# A nanobody against Tindallia 8-oxo-dGTP diphosphatase

The target was 8-oxo-dGTP diphosphatase from Tindallia, possibly a single domain of it: MIHVTAAILRNESNKILIARRPPGKNLAGYWEFPGGKIEENESPEESLKRELKEEMNITVEVGKQLGETTHTYDTFTVHLMLYETALLSGDIQLKEHDRMAWVAAEELLDYLMAPADLPMIENLINTD

The starting nanobody, numbered sequentially like the target: EVQLVESGGGLVQAGGSLRLSCVASGITGGLKQMAWYRQPPGNERDWVATIFKEIIRYADSVKGRFTVSRDNAKNTLYLQMNSLEPEDTATYYCWDNYHAIWGQGTLVTVSS

Predicted complex (target, then binder):
Amino acid sequence: MIHVTAAILRNESNKILIARRPPGKNLAGYWEFPGGKIEENESPEESLKRELKEEMNITVEVGKQLGETTHTYDTFTVHLMLYETALLSGDIQLKEHDRMAWVAAEELLDYLMAPADLPMIENLINTD
Amino acid sequence: EVQLVESGGGLVQAGGSLRLSCVASGITGGLKQMAWYRQPPGNERDWVATIFKEIIRYADSVKGRFTVSRDNAKNTLYLQMNSLEPEDTATYYCWDNYHAIWGQGTLVTVSS
């Protein structure tokens, strides 16, 4: 089982950041909430701060856990933990993803979202 | 195993109408989160419409012309396409968001 954190990062318009997976990877072209695998001896908060700095060159504050889910792909299982996240500093620079978008919660399903992220989207729509 | 099969595509003149069907097999619990996408020749797949619970969303280019509906008793998703334009020419795909599965597509050609 792979433990993964992901960020619900909102801008001033209350839109949520999503990013598209680059060519040459599994699920290439799918959109996801930014984040990544928790490393050994790393808290979920530490992981999310590190991943957003590595992937997007931004510094963030990690808030409360919004939920968690488990999704089984063909060869592995993902345990996804979703966190409120606030931008502290930096301008987003895409170092891993090939596109990004700011999306209202009710519009998230307009995008081809990664399967692991789908269960949490329902909760996000209902709280708006 | 979940499978999606689209049908109803064909050749139609501009201003005409078509109704696409997407029949799902192997689904338990009905159609939950479904969408239509289309791929114009030589281009990427574009989002057309999504149905999720009571929420129905349409791409701006099809609003007012296309209508999504579903019949859970038949495990079928529909796309009613009216006032068709040449720019609507594409292979149309059904997508099950919950299972992350694509159909094989049905070709729609709109002639001027």

Every structure and every effect on binding described here was computed, not measured.

## CDR2 and the acidic patch

Checked in silico, Arg57→Lys/Trp95→Phe looked like a large downgrade from the parent (the best design so far, here the starting one). The binder's Arg57, in CDR2, had formed salt bridges with target Glu107 and Asp110, while Trp95, in CDR3, lay against target Tyr30 and Leu112. Lysine keeps the charge and phenylalanine the aromatic character, yet the mutant could not be placed reliably. Arginine's forked tip or tryptophan's larger ring may have mattered.

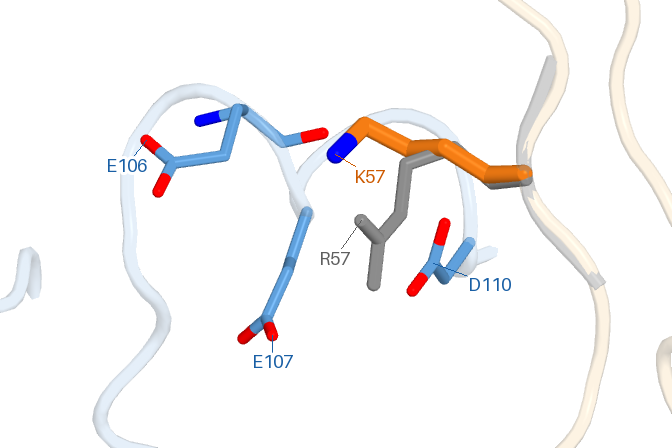
Arg57→Lys laid onto the parent's pose near Glu107 and Asp110, with the old side chain gray, the new one orange and target residues blue. Each close-up shows one of several predicted models, with close polar atoms joined by dashes; some don't hold up in repeat predictions, and the text doesn't count them.

For Phe52→Trp/Lys53→Arg, the predicted call was sharply reduced binding. In the parent's CDR2, Phe52 rested on target Leu109 and Glu122, and Lys53 paired with the Glu122 charge. Both replacements are bulkier and may have crowded the site, but without a trustworthy model of the complex, that remained a guess.

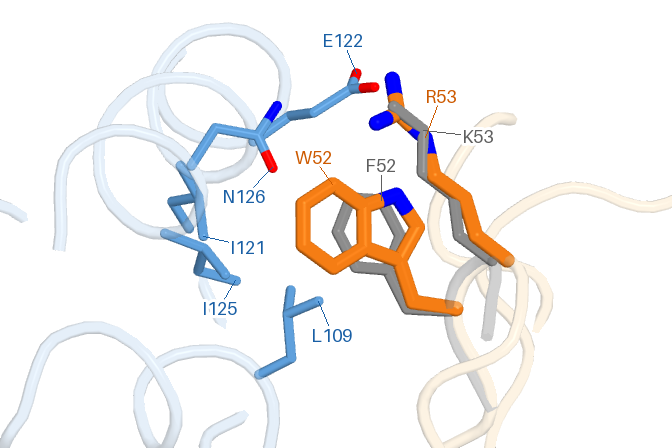
Phe52→Trp/Lys53→Arg on the parent's pose, beside target Leu109, Glu122 and Ile125.

Phe52→Thr/Arg57→His greatly weakened predicted affinity, and again no convincing binding mode emerged. Threonine offers much less surface than the ring that had covered target Leu109. Histidine is shorter than arginine and mostly neutral, so it probably could not maintain the salt bridges to target Glu107 and Asp110.

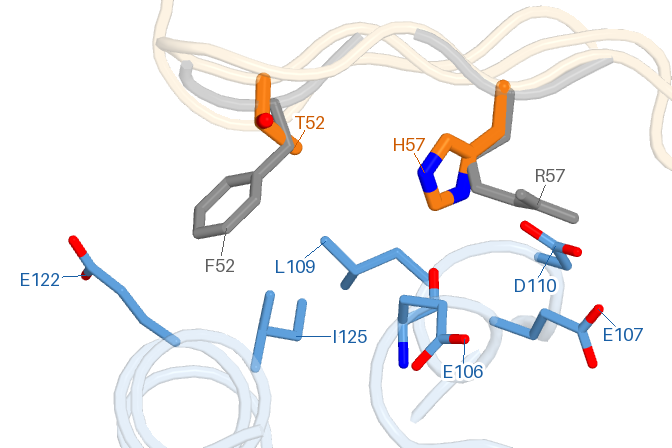
Phe52→Thr/Arg57→His on the parent's pose, with target Glu107, Leu109, Asp110 and Glu122.

## The Leu109 loop and the Glu122 helix

Once Phe52→Leu/Asn97→Trp was made, the modelled interaction was strengthened. Binder Leu52 kept phenylalanine's contacts with target Leu109 and Glu122. In CDR3, Asn97 had touched only target Leu118, whereas Trp97 spread across Leu109, Leu112, Met113 and Leu118. A broad ring suits such a hydrophobic patch, making tryptophan the likelier contributor, though it was not tested alone. Binder Arg57 also gained a hydrogen bond to the target's Glu106 backbone. This mutant became the parent.

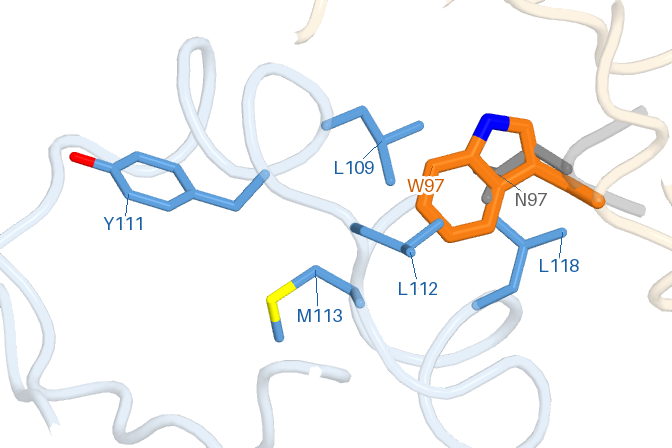
Asn97→Trp among target Leu109, Leu112, Met113 and Leu118.

Compared with that parent, the binder carrying Gln33→Tyr/Tyr98→Arg showed a large gain in predicted affinity. In CDR1, Tyr33 kept glutamine's contact with target Leu118 and its hydrogen bond to Glu122, and also laid its ring against Glu122. CDR3 position 98 only grazed the target before and after, so tyrosine's mix of ring and hydroxyl at 33 was the more plausible cause.

Nearby, binder Trp97 gained a hydrogen bond to the target's Met113 backbone. Binder Leu52 came away from target Leu109 and Glu122, and Arg57 lost its bond to target Glu106. Both substitutions were carried forward.

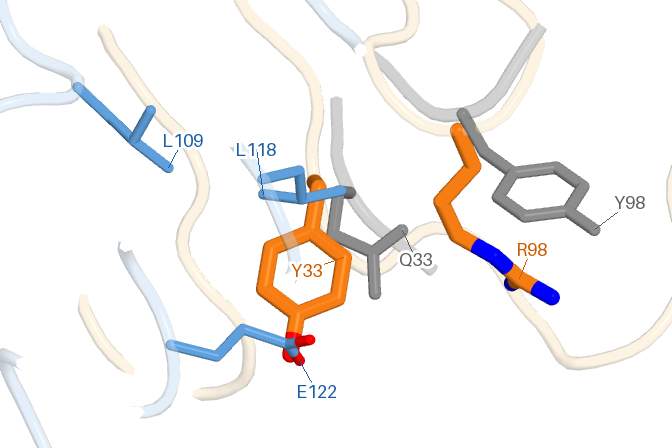
Gln33→Tyr/Tyr98→Arg with target Leu109, Leu118 and Glu122.

Relative to the new parent, Tyr33→Ile/Thr50→Leu/Arg98→Ser made the predicted interaction far weaker, leaving no dependable pose. Isoleucine could not reproduce Tyr33's hydrogen bond to target Glu122, nor leucine the hydroxyl of CDR2's Thr50, which had hydrogen-bonded to the target's Leu109 backbone. Arg98 had little contact to lose, so suspicion fell mainly on the other two positions.

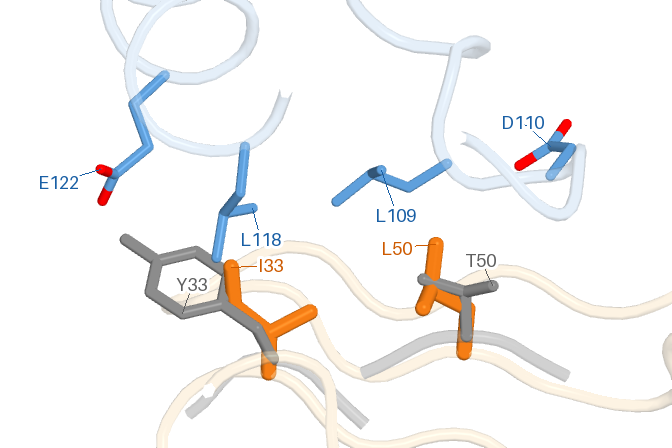
Tyr33→Ile/Thr50→Leu on the parent's pose, near target Leu109, Leu118 and Glu122.

In silico, Tyr33→Phe/Arg57→Lys looked like a major downgrade. Binder Phe33 still lay against target Leu118 and Glu122 but, lacking a hydroxyl, lost the hydrogen bond. Lys57 kept the salt bridge to target Asp110 and bonded to the Glu106 backbone, but gave up Glu107 and arginine's close packing. Arginine's flat, branched end seemed better suited to spanning neighboring carboxylates, although either substitution could have contributed.

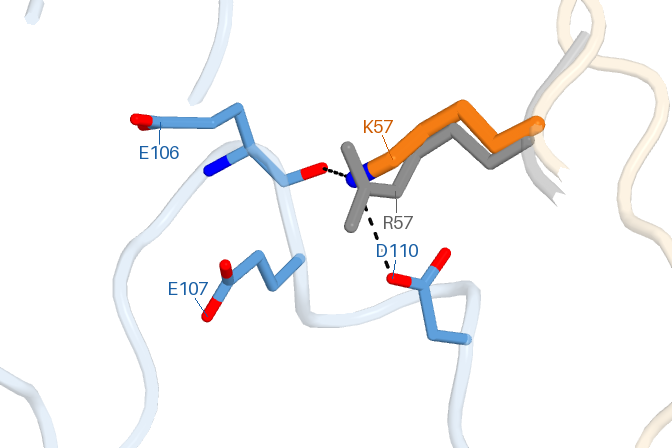
Arg57→Lys beside target Glu106, Glu107 and Asp110.

The predicted call for Tyr33→Glu/Leu52→Phe was essentially no effect on binding, and the parent was kept. Binder Glu33 still touched target Leu118 but lost the hydrogen bond and brought a negative charge close to Glu122. Meanwhile Phe52 reached target Leu109, Glu122 and Ile125, where leucine had reached only Ile125. A gain at 52 may have offset a loss at 33; in any case, that hydrogen bond was not indispensable.

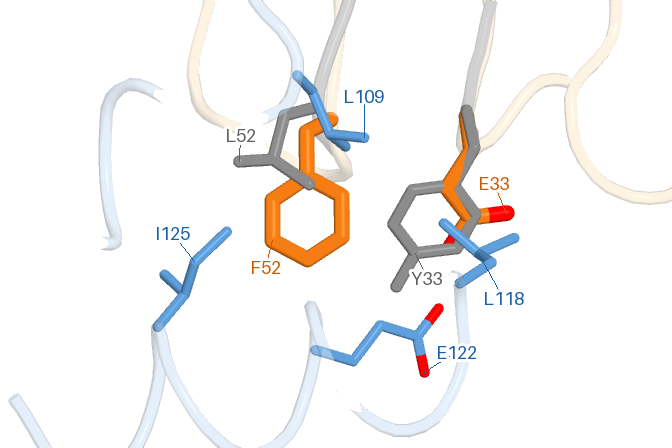
Tyr33→Glu/Leu52→Phe with target Leu109, Leu118, Glu122 and Ile125.

## CDR2 along Ile125 and Asn126

Leu52→Phe/Lys53→Asp/Ile55→Arg improved predicted affinity. Binder Phe52 again extended from target Ile125 to Leu109 and Glu122, this time with Tyr33 in place. Lys53 had by now only skimmed target Glu122, and Asp53 made no lasting contact. Arg55 brushed target Ile125 and Asn126, where isoleucine had made no consistent contact. The ring's wider coverage was the simplest explanation, though the altered charges could have helped. All three substitutions passed into the next parent.

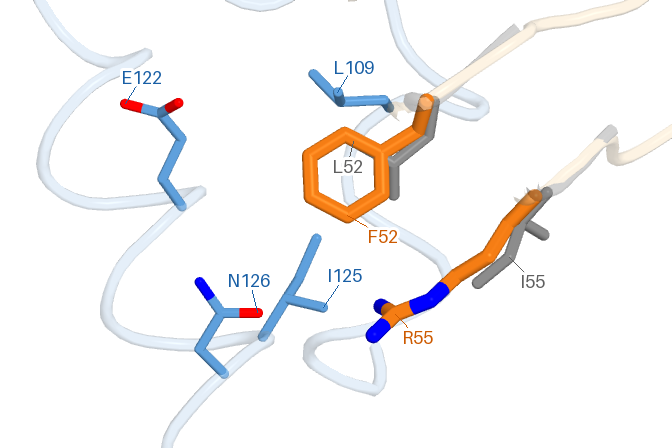
Leu52→Phe/Ile55→Arg near target Leu109, Glu122, Ile125 and Asn126.

With Phe52→Lys/Arg55→Ala in place, the modelled interaction was undermined. Binder Lys52 still touched target Leu109 and Ile125 and hydrogen-bonded to the Glu106 backbone, but it lost contact with Glu122 and formed no salt bridge. Ala55 gave up arginine's slight contacts, while binder Tyr33 picked up target Leu109. A flexible, charged chain probably filled this partly hydrophobic site less well than a ring.

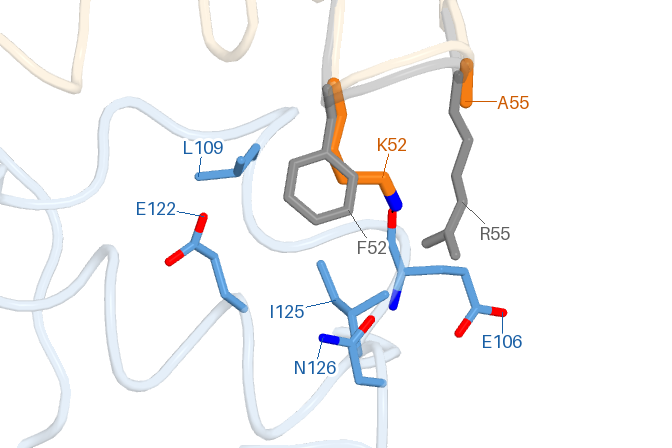
Phe52→Lys/Arg55→Ala with target Glu106, Leu109, Glu122 and Ile125.

Against the parent, the binder carrying Phe52→Leu/Arg55→Tyr/His99→Asn showed a large loss of predicted affinity. Leu52 only grazed target Leu109 and Ile125, Tyr55 did not engage the target, and neither did either residue at CDR3 position 99. Binder Tyr37, in the framework, lost its packing against target Leu112, and Trp97 traded its backbone hydrogen bond to target Met113 for contact with Leu112 and Met113. Leucine at 52 had appeared in earlier improvements, so the drop may have reflected this wider rearrangement.

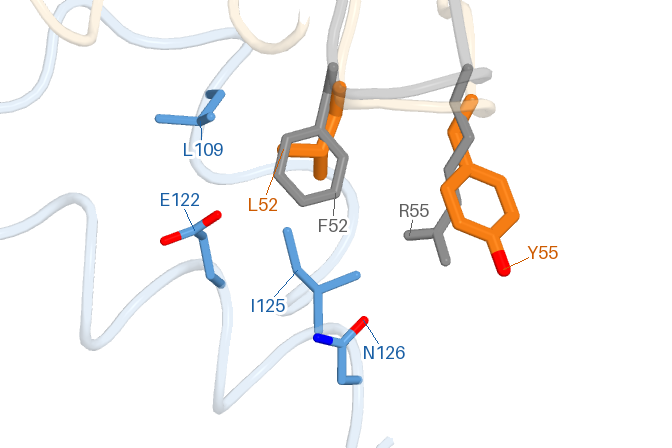
Phe52→Leu/Arg55→Tyr beside target Leu109, Glu122, Ile125 and Asn126.

## CDR3, CDR2 and the surface around Pro115 and Leu118

Relative to the parent, Arg57→His/Trp97→Arg made the predicted interaction much weaker, and the complex could not be modelled with confidence. Histidine again replaced the partner of target Glu107 and Asp110. Arg97 put a charge where tryptophan had covered target Leu109 and Leu118 and bonded to the Met113 backbone. Either change could plausibly have been enough.

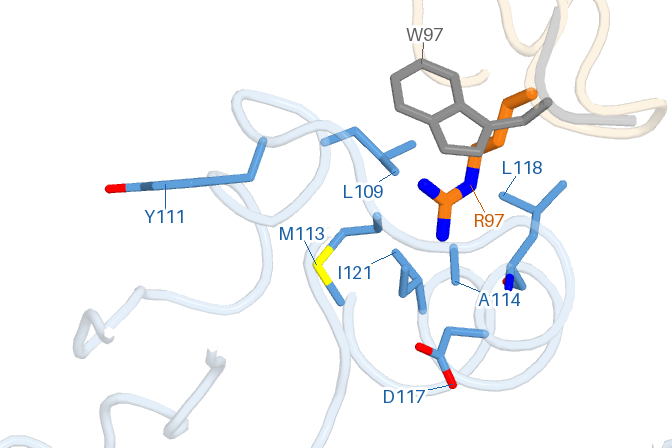
Trp97→Arg on the parent's pose, among target Leu109, Met113 and Leu118.

Checked computationally, Phe52→Lys/Ala100→Leu looked like a steep downgrade, with no reliable placement on the target. The binder gave up the ring spanning target Leu109, Glu122 and Ile125, and enlarged CDR3's Ala100, which had sat against target Pro115. The earlier Lys52 mutant had lost less and kept a pose, hinting that leucine was too large for position 100.

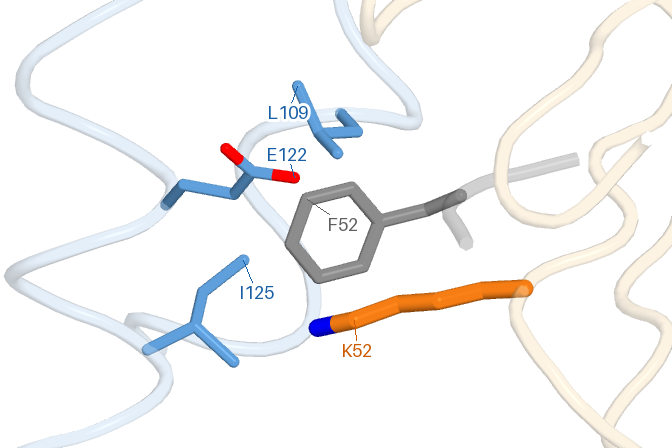
Phe52→Lys near target Leu109, Glu122 and Ile125.

For Trp95→Met/Ala100→Leu, the predicted call was greatly reduced binding. The parent's Trp95 touched target Tyr30, Leu112 and Pro115, a surface that slender methionine would struggle to cover, and Leu100 may again have crowded Pro115. No credible pose was available to separate these possibilities.

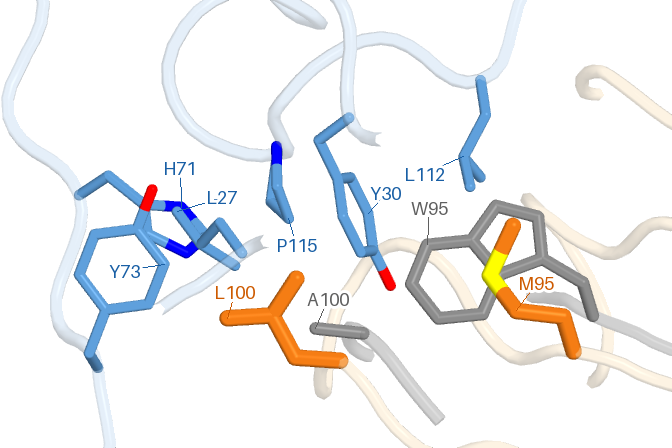
Trp95→Met/Ala100→Leu with target Tyr30, Leu112 and Pro115.

Phe52→Tyr/Arg98→Trp weakened predicted affinity. Binder Tyr52 kept target Leu109 and Ile125 but lost Glu122, perhaps because the added hydroxyl shifted the ring. Trp98 settled against target Leu118, which arginine had only brushed, so more contact there did not guarantee a better outcome.

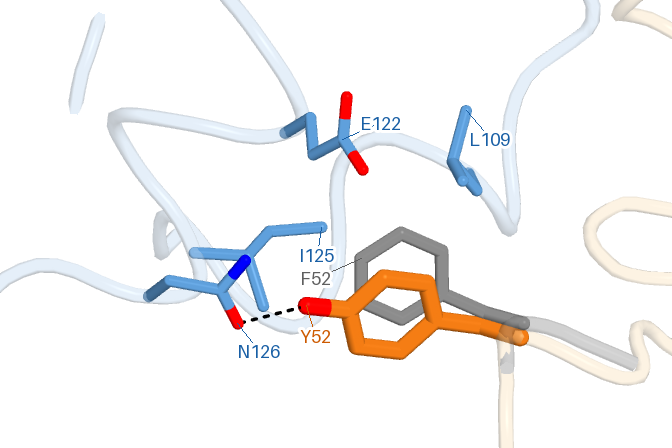
Phe52→Tyr beside target Leu109, Glu122 and Ile125.

Once Thr50→Ile/Arg98→Tyr was made, the modelled interaction was severely undermined and the binding mode became uncertain. Isoleucine is branched like threonine but lacks a hydroxyl, so it probably forfeited the hydrogen bond to the target's Leu109 backbone. Arg98 had scarcely touched target Leu118, and Tyr98 had been tolerated in the starting design, which pointed toward position 50.

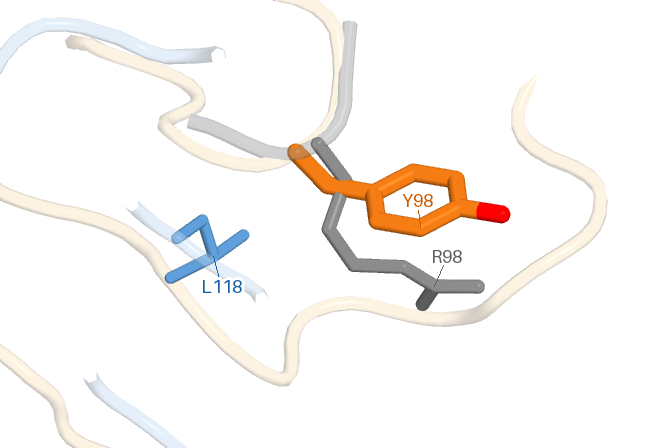
Arg98→Tyr on the parent's pose, near target Leu118.

## The whole interface

The best design overall carried Gln33→Tyr/Lys53→Asp/Ile55→Arg/Asn97→Trp/Tyr98→Arg, with position 52 back at phenylalanine. It was predicted to bind far better than the starting nanobody, through a confidently modelled interface.

Its sequence was: EVQLVESGGGLVQAGGSLRLSCVASGITGGLKYMAWYRQPPGNERDWVATIFDERIRYADSVKGRFTVSRDNAKNTLYLQMNSLEPEDTATYYCWDWRHAIWGQGTLVTVSS

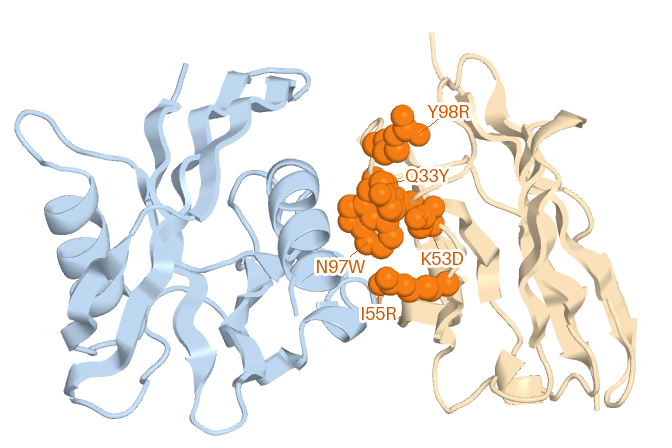
The final complex, with the target pale blue, the binder pale orange and side chains that differ from the start as orange spheres.

## What this target wants from a binder

The predictions favored aromatic cover for the target's hydrophobic loop and adjoining helical surface. Binder Trp95 covered Tyr30, Leu112 and Pro115; Trp97 covered Leu109 and Leu118; and Phe52 spanned Leu109, Glu122 and Ile125. Beside them, a small Ala100 fitted against target Pro115.

They also favored well-placed polar groups: binder Arg57 for the acidic Glu107 and Asp110, Tyr33 for Glu122, Thr50 for the Leu109 backbone and Trp97 for the Met113 backbone. The binder's framework, never varied, contributed too. Tyr37 and Trp102 met target Leu112, Trp102 hydrogen-bonded to target Tyr30, Trp47 lay against target Asp110, and Glu44 paired with target Arg20. Binder positions 53, 55, 98 and 99 made little or no contact.

No substitution was tested alone, so the cautions apply to combinations. The predictions went against mutants that replaced Arg57 with lysine or histidine, made Thr50 purely hydrophobic, enlarged Ala100, removed either CDR3 tryptophan, made position 33 nonpolar, or exchanged Phe52 for a polar, charged or larger residue. Even swaps that looked conservative on paper were often among them.